Scientist: What are the two proteins, and how does the starting design sit?

The target is a DUF4164 family protein from Rhodospirillales: MSRRNRHAHDAKCRTLLQATADRLDRLRSQVERFGLEGHEGMSRDELERTLDALRGQHNRLSARVEAARIATDDAWTFARAIADQAAAELADGLDGMEARLKRVAA

The starting design is a 67-residue minibinder: NLEEHKKRHGELTVKSQSLMAQISKMWDEGSKDFKKESKLWKEYYKTANEIDDEEDIVMRLYAEQSQ

Predicted starting complex, target first:
Amino acid sequence: MSRRNRHAHDAKCRTLLQATADRLDRLRSQVERFGLEGHEGMSRDELERTLDALRGQHNRLSARVEAARIATDDAWTFARAIADQAAAELADGLDGMEARLKRVAA
Amino acid sequence: NLEEHKKRHGELTVKSQSLMAQISKMWDEGSKDFKKESKLWKEYYKTANEIDDEEDIVMRLYAEQSQ
């Protein structure tokens, strides 16, 4: 029972890691276009720093997904919770950055 | 002990969520105070490192319990 749940959680997380990596790649392309076309008082350095932070969040999520995959049965609920939290934080950061770039690019 | 470290982890998690909410609010408002945003990101990273440390401790303590 718990092993099937752990497999399902791992598969969901692997899909999320790929989807969020793809979103990060698209954001990088948008920041590069922003720096070439113009600005509205927005520093390219700050946008790149934000991208680096989101990439760090993705790396942290990846590490927490692996920790949950290999966790002992006693530790799994804790390990799952930290992976889920990392996923939610990354999603929120990506949503915010995407919205910010749409406003500036418009 | 294990329960104290889990409690500290939870407290740091709440702090992390608050910091992210502040960054998101700045973005939603169209804030151009990039120095404030940079400071919030730095505090977020510091908090994230503390969370990582507590997680490592908690995971180690769980492994010791299952010996």

Colleague: Every structure and every effect on binding here comes from computation, not experiment. The binder has two helices, and the second makes most of the contacts. At one end, its V58, M59 and Y62 gather around target F78. In the middle, its D52 and E55 form salt bridges with target arginines. At the other end, its W27 and W41 lie against target T50. Each trial is compared with the reference, the best design so far.

Scientist: Could W27Y boost the binder's affinity?

Colleague: No, predicted binding stays level, so the reference stands. In the first helix, W27 touches target T50, G93, G96 and R100. The smaller tyrosine lies against target A99, R100 and R103, and the pose shifts, with gains and losses elsewhere that may cancel.

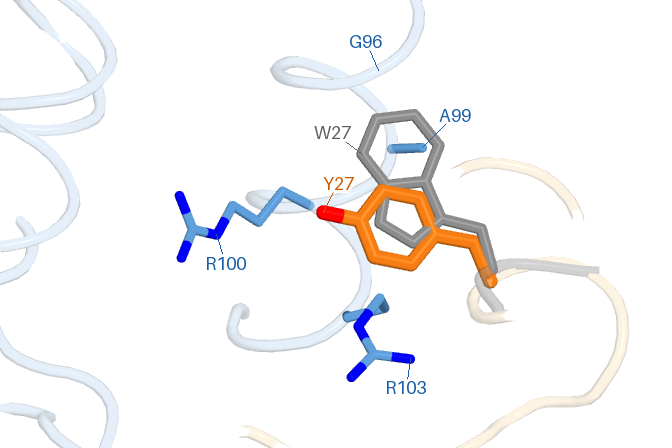
W27Y near target G96, A99, R100 and R103, with the old binder overlaid on the new pose, the old side chain gray, the new orange and target residues blue. Throughout, dashed lines are the polar contacts of just the one model drawn; the text counts only contacts that most of the models share.

Scientist: Does the design bind better with Y62D?

Colleague: No, it is predicted to bind far worse. Y62, late in the second helix, rests on target D74, A75 and F78. The variant has no reliable pose, but aspartate plausibly sacrifices ring packing and brings a like charge toward target D74.

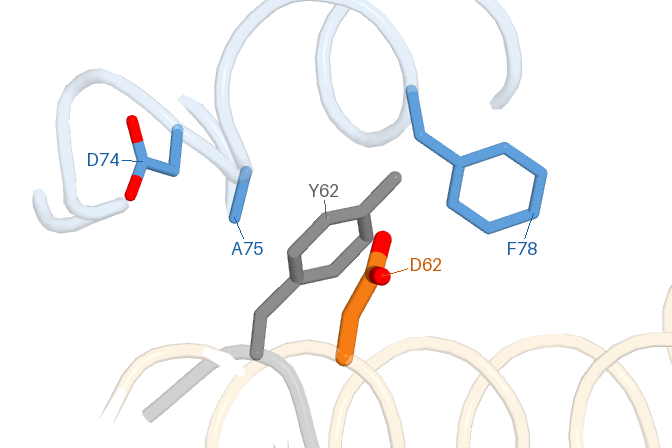
Y62D with target D74, A75 and F78.

Scientist: Does E37L improve binding?

Colleague: Yes, the predicted gain is large, and this becomes the reference. Early in the second helix, E37 forms a salt bridge with target R100. Leucine instead packs against target E46, which also gains a hydrogen bond from binder W41. Removing a negative charge near that glutamate may be worth more than the bridge.

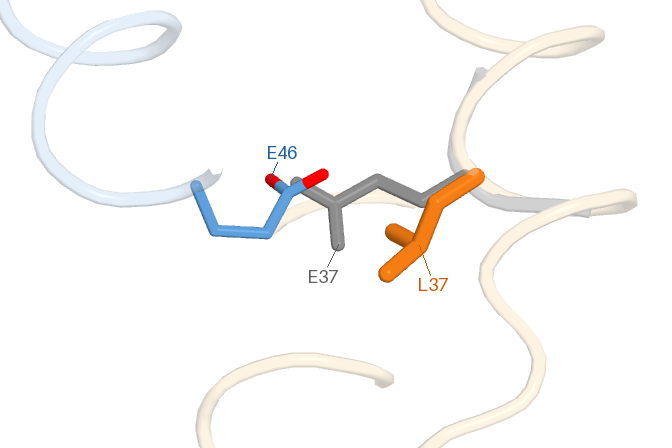
E37L beside target E46, with the old binder overlaid on the new pose.

Scientist: Explain what Y45L+M59E does to binding.

Colleague: It greatly impairs predicted binding. In the reference, binder Y45 contacts target A53, while M59 sits among target A71, A75, F78 and A79. The variant cannot be placed with confidence. Burying a charge in that nonpolar patch is probably costly, but the two edits are not separated.

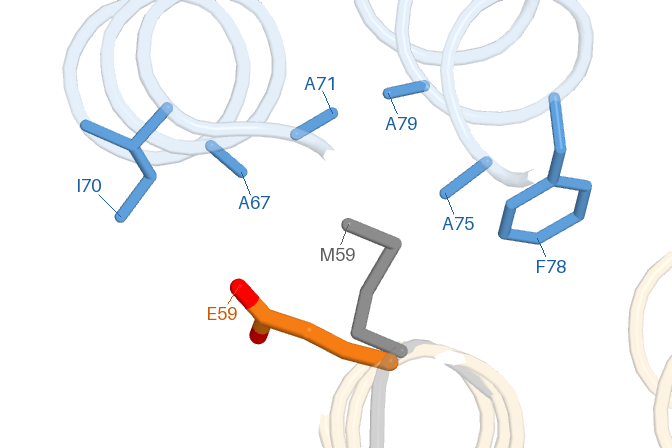
M59E overlaid on the earlier pose, near target A71, A75, F78 and A79.

Scientist: Could F34S+Y62W strengthen binding?

Colleague: No, it is predicted to reduce binding sharply. Binder F34 leans on target E46, whereas serine only grazes target R49. Tryptophan at 62 still meets target A75 and F78 and hydrogen-bonds to the backbone of D74. The binder's K6 and Q17 also lose contacts. This trial alone cannot divide the blame.

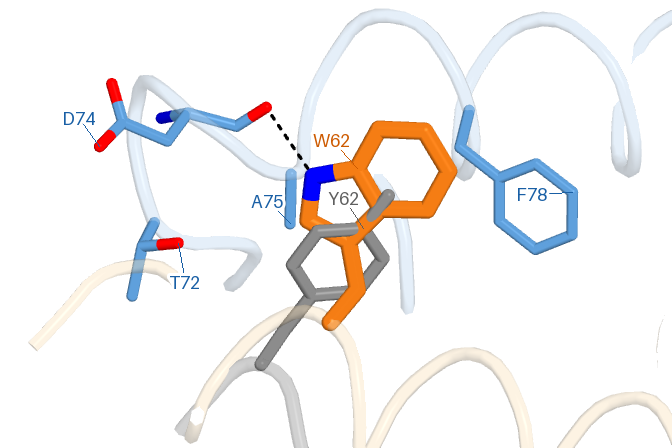
Y62W with target T72, D74, A75 and F78.

Scientist: Is binding better with W41Q+I51W?

Colleague: No, the prediction is far worse, with no dependable pose. Binder W41 hydrogen-bonds to target E46 and covers R49, T50 and A53, while binder I51 hardly reaches target R60 and R64. Losing the first ring, accommodating the new one, or both could be responsible.

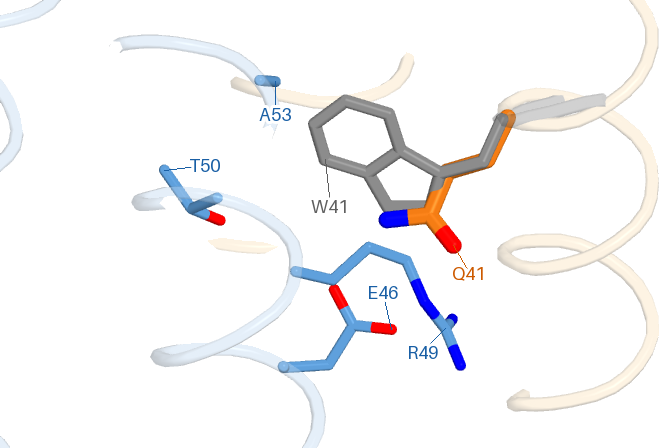
W41Q overlaid on the earlier pose, near target E46, R49, T50 and A53.

Scientist: Does Y44Q improve binding?

Colleague: No, it makes predicted binding worse. Y44, in the second helix, hydrogen-bonds to target Q57. Glutamine can form such bonds too, but finds no lasting partner, perhaps because it is shorter. Binder L37 and Y45 also lose packing, although binder D52 gains a salt bridge.

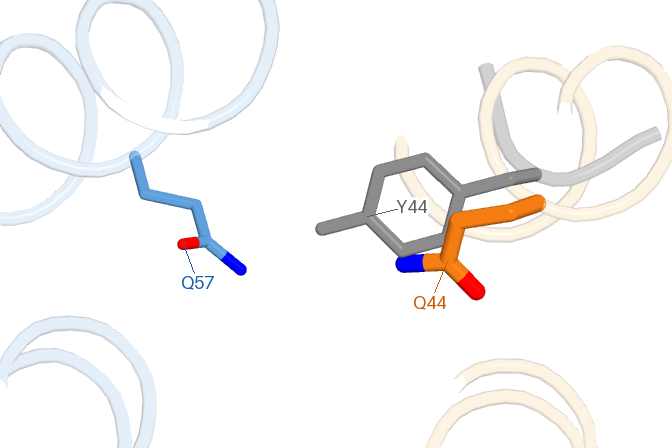
Y44Q with target Q57.

Scientist: What does Y62W do on its own?

Colleague: It severely impairs predicted binding. Both rings lie against target D74, A75 and F78, so the contacts do not explain the drop. The bulkier ring may fit less well. This edit could therefore account for the loss with F34S+Y62W, leaving the effect of F34S unknown.

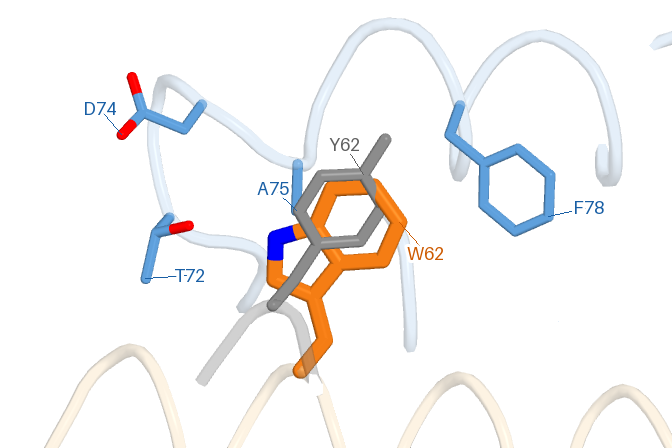
Y62W alone, with target T72, D74, A75 and F78.

Scientist: Could L37F boost affinity?

Colleague: No, it is expected to reduce binding. Phenylalanine touches target E46 as leucine does, but the hydrogen bonds from binder W41 to target E46 and from binder Q17 to target E89 disappear. The larger, stiffer side chain may disturb its neighbours, and the reference keeps leucine.

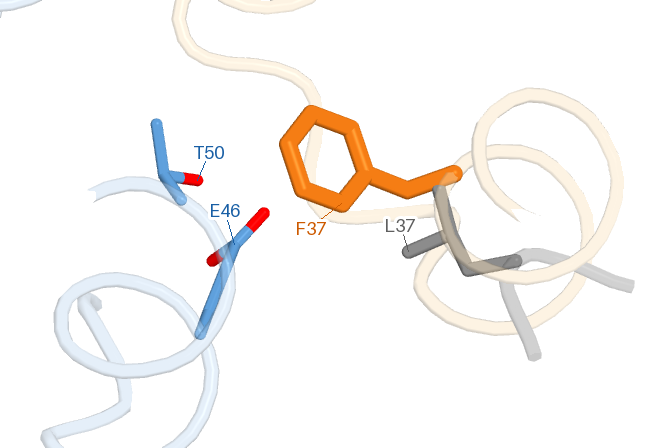
L37F with target E46 and T50.

Scientist: Does the design bind better with D28N+D52K?

Colleague: No, it is expected to bind worse. Binder D28 and D52 pair with target R100 and R60, respectively. Asparagine makes a backbone hydrogen bond with target R103 instead, and lysine holds no stable contact. Losing both salt bridges is a plausible cause, though neither edit is tested alone.

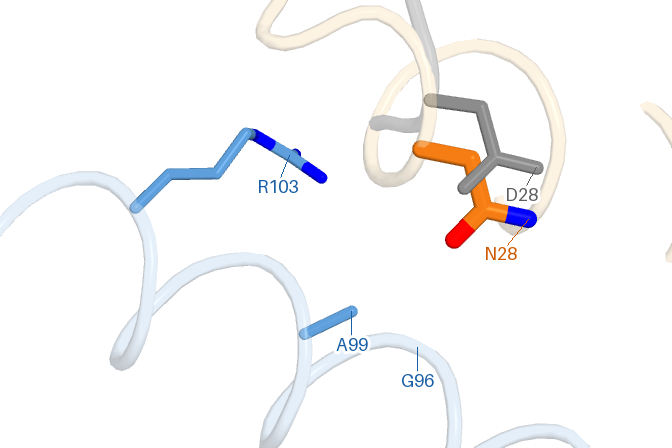
D28N near target G96, A99 and R103, with the old binder overlaid on the new pose.

Scientist: Does M59V improve binding?

Colleague: No, it makes computed binding much worse. Methionine extends from the second helix to target A71, A75, F78 and A79, whereas valine keeps no consistent contact. Both are hydrophobic, so valine probably lacks the reach to fill this patch.

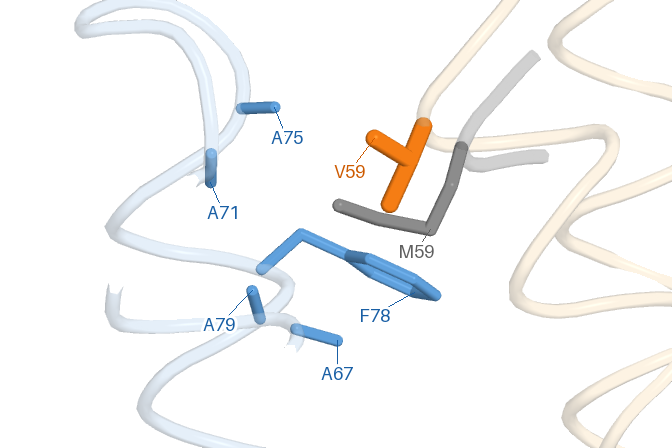
M59V with target A67, A71, A75, F78 and A79.

Scientist: Explain what W27Q does to binding.

Colleague: It greatly enhances predicted binding and joins E37L in the reference. Tryptophan at this stage rests against target L47, T50 and R100. Glutamine hydrogen-bonds to target E46, including its backbone, and to T50 and R100. An amide both donates and accepts hydrogen bonds, which may suit this polar cluster better than either tryptophan or tyrosine.

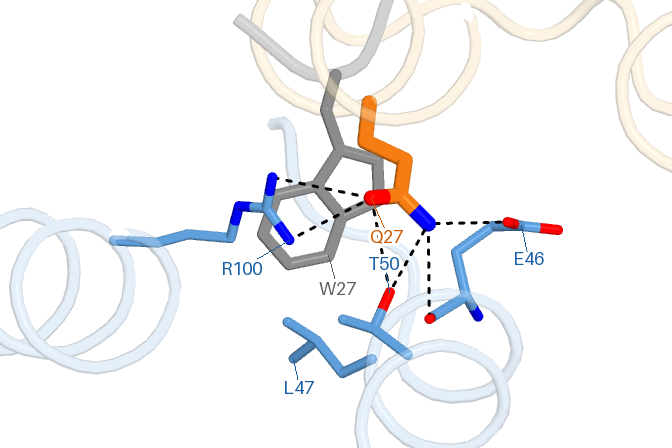
W27Q with target E46, L47, T50 and R100.

Scientist: Could Q17R+E55F boost affinity?

Colleague: Yes, it is predicted to boost binding, and both edits are carried forward. In the first helix, Q17 hydrogen-bonds to target E89, which arginine only brushes. At binder position 55, phenylalanine gives up a salt bridge to target R64 but packs against R64, A67, F78 and I82, while binder D52 picks up a bridge to that arginine. The wider nonpolar contact may drive the gain, but neither edit is isolated.

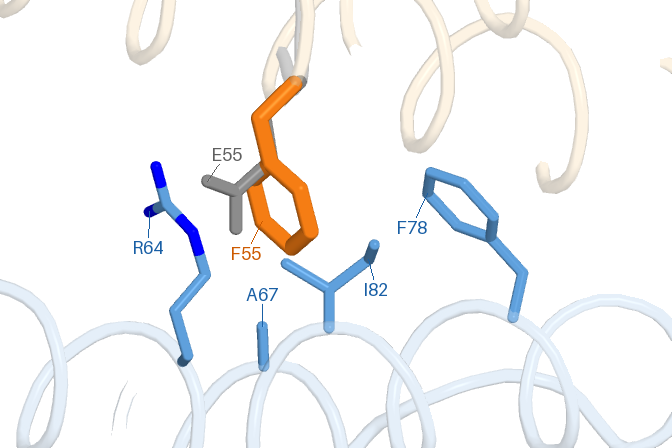
E55F with target R64, A67, F78 and I82.

Scientist: Is binding better with L37R+M59K?

Colleague: No, it is predicted to be worse. Arginine at 37 keeps the packing against target E46, adding a salt bridge to it and a hydrogen bond to the backbone of target G41. Lysine at 59 abandons target A75, F78 and A79 and scarcely reaches A67. That lost packing may outweigh the new polar contacts, though either edit could contribute.

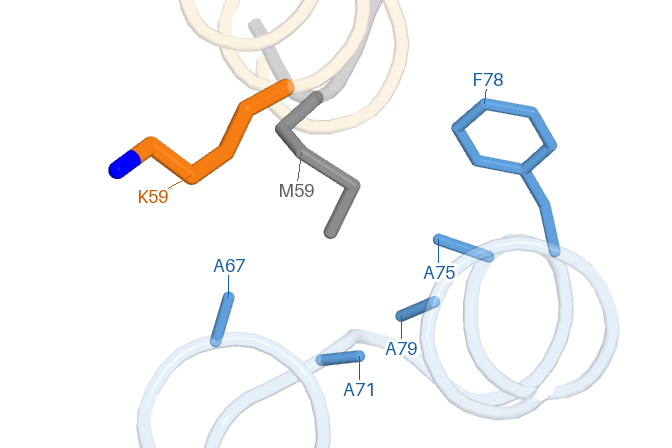
M59K with target A67, A71, A75, F78 and A79.

Scientist: Does M59I+Y62F improve binding?

Colleague: No, it is roughly neutral in the prediction and is not kept. Isoleucine retains only target F78 among methionine's partners, while phenylalanine preserves tyrosine's contacts with target D74, A75 and F78. The hydroxyl seems dispensable, at least in this pairing.

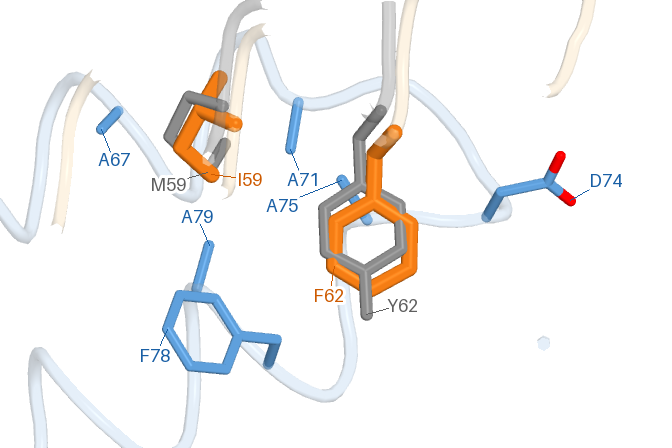
M59I+Y62F with target A67, A71, D74, A75, F78 and A79.

Scientist: What does S66E do to binding?

Colleague: It leaves predicted binding essentially unchanged, so serine stays. Near the binder's end, S66 touches target T72. Glutamate adds a hydrogen bond there but also approaches the negative charge of target D74, and the two effects may offset each other.

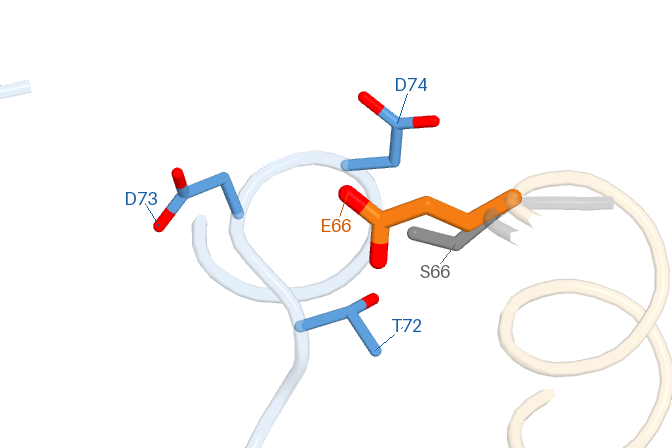
S66E with target T72, D73 and D74.

Scientist: Could D52E strengthen binding?

Colleague: No, modelled binding stays level, and the reference stands. Either acid on the binder bridges target R60 and R64, suggesting that charge matters more than length here. Binder Y45 and M59 lose some packing, at no evident cost.

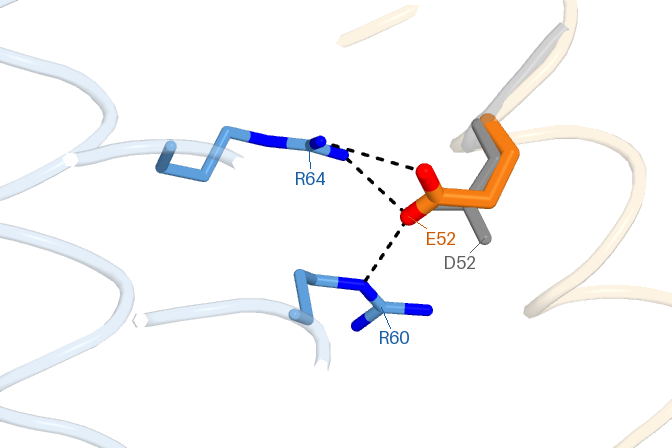
D52E with target R60 and R64.

Scientist: Does the design bind better with Y45W+V58M?

Colleague: No, the prediction is about the same, and neither edit is kept. Tryptophan at 45 adds target D52 to tyrosine's contact with target A53, and methionine at 58 meets target F78 as valine does. The extra bulk brings no apparent benefit.

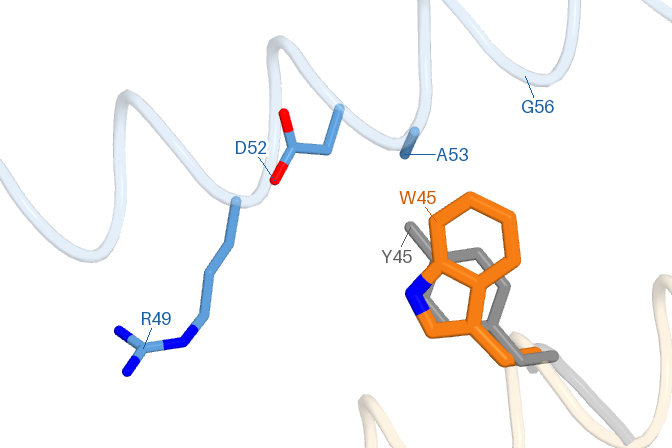
Y45W with target R49, D52, A53 and G56.

Scientist: Which design ranks best overall?

Colleague: The one carrying Q17R+W27Q+E37L+E55F. It is predicted to bind far better than the start, with a confidently modelled interface.

Its sequence is: NLEEHKKRHGELTVKSRSLMAQISKMQDEGSKDFKKLSKLWKEYYKTANEIDDEFDIVMRLYAEQSQ

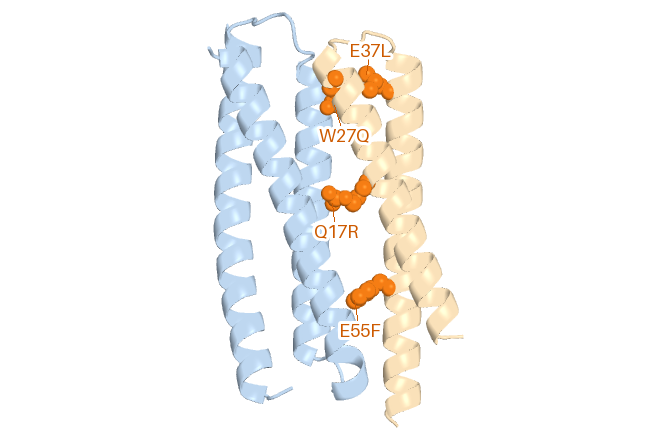
The final complex, with the target pale blue, the binder pale orange and side chains that differ from the start as orange spheres.

Scientist: So what does this target want from a binder?

Colleague: The predictions favor nonpolar side chains of the appropriate shape around target F78: the binder's F55, V58, M59 and Y62, with I59 and F62 tolerated together. In the middle, they favor an acid at binder position 52 facing target R60 and R64, and tyrosine at 44 reaching target Q57. Around target E46, T50 and R100, they favor a hydrogen-bonding glutamine at binder position 27 and a compact, uncharged leucine at 37. Binder W41 and D28 also contact that end, though their value, like that of F55, is inferred from paired edits.

On the binder, the predictions argue against aspartate or tryptophan at 62, valine at 59, glutamine at 44, glutamate or phenylalanine at 37, and tryptophan or tyrosine at 27. Paired edits also suggest avoiding a charge at 59 and keeping the acids that face the target's arginines.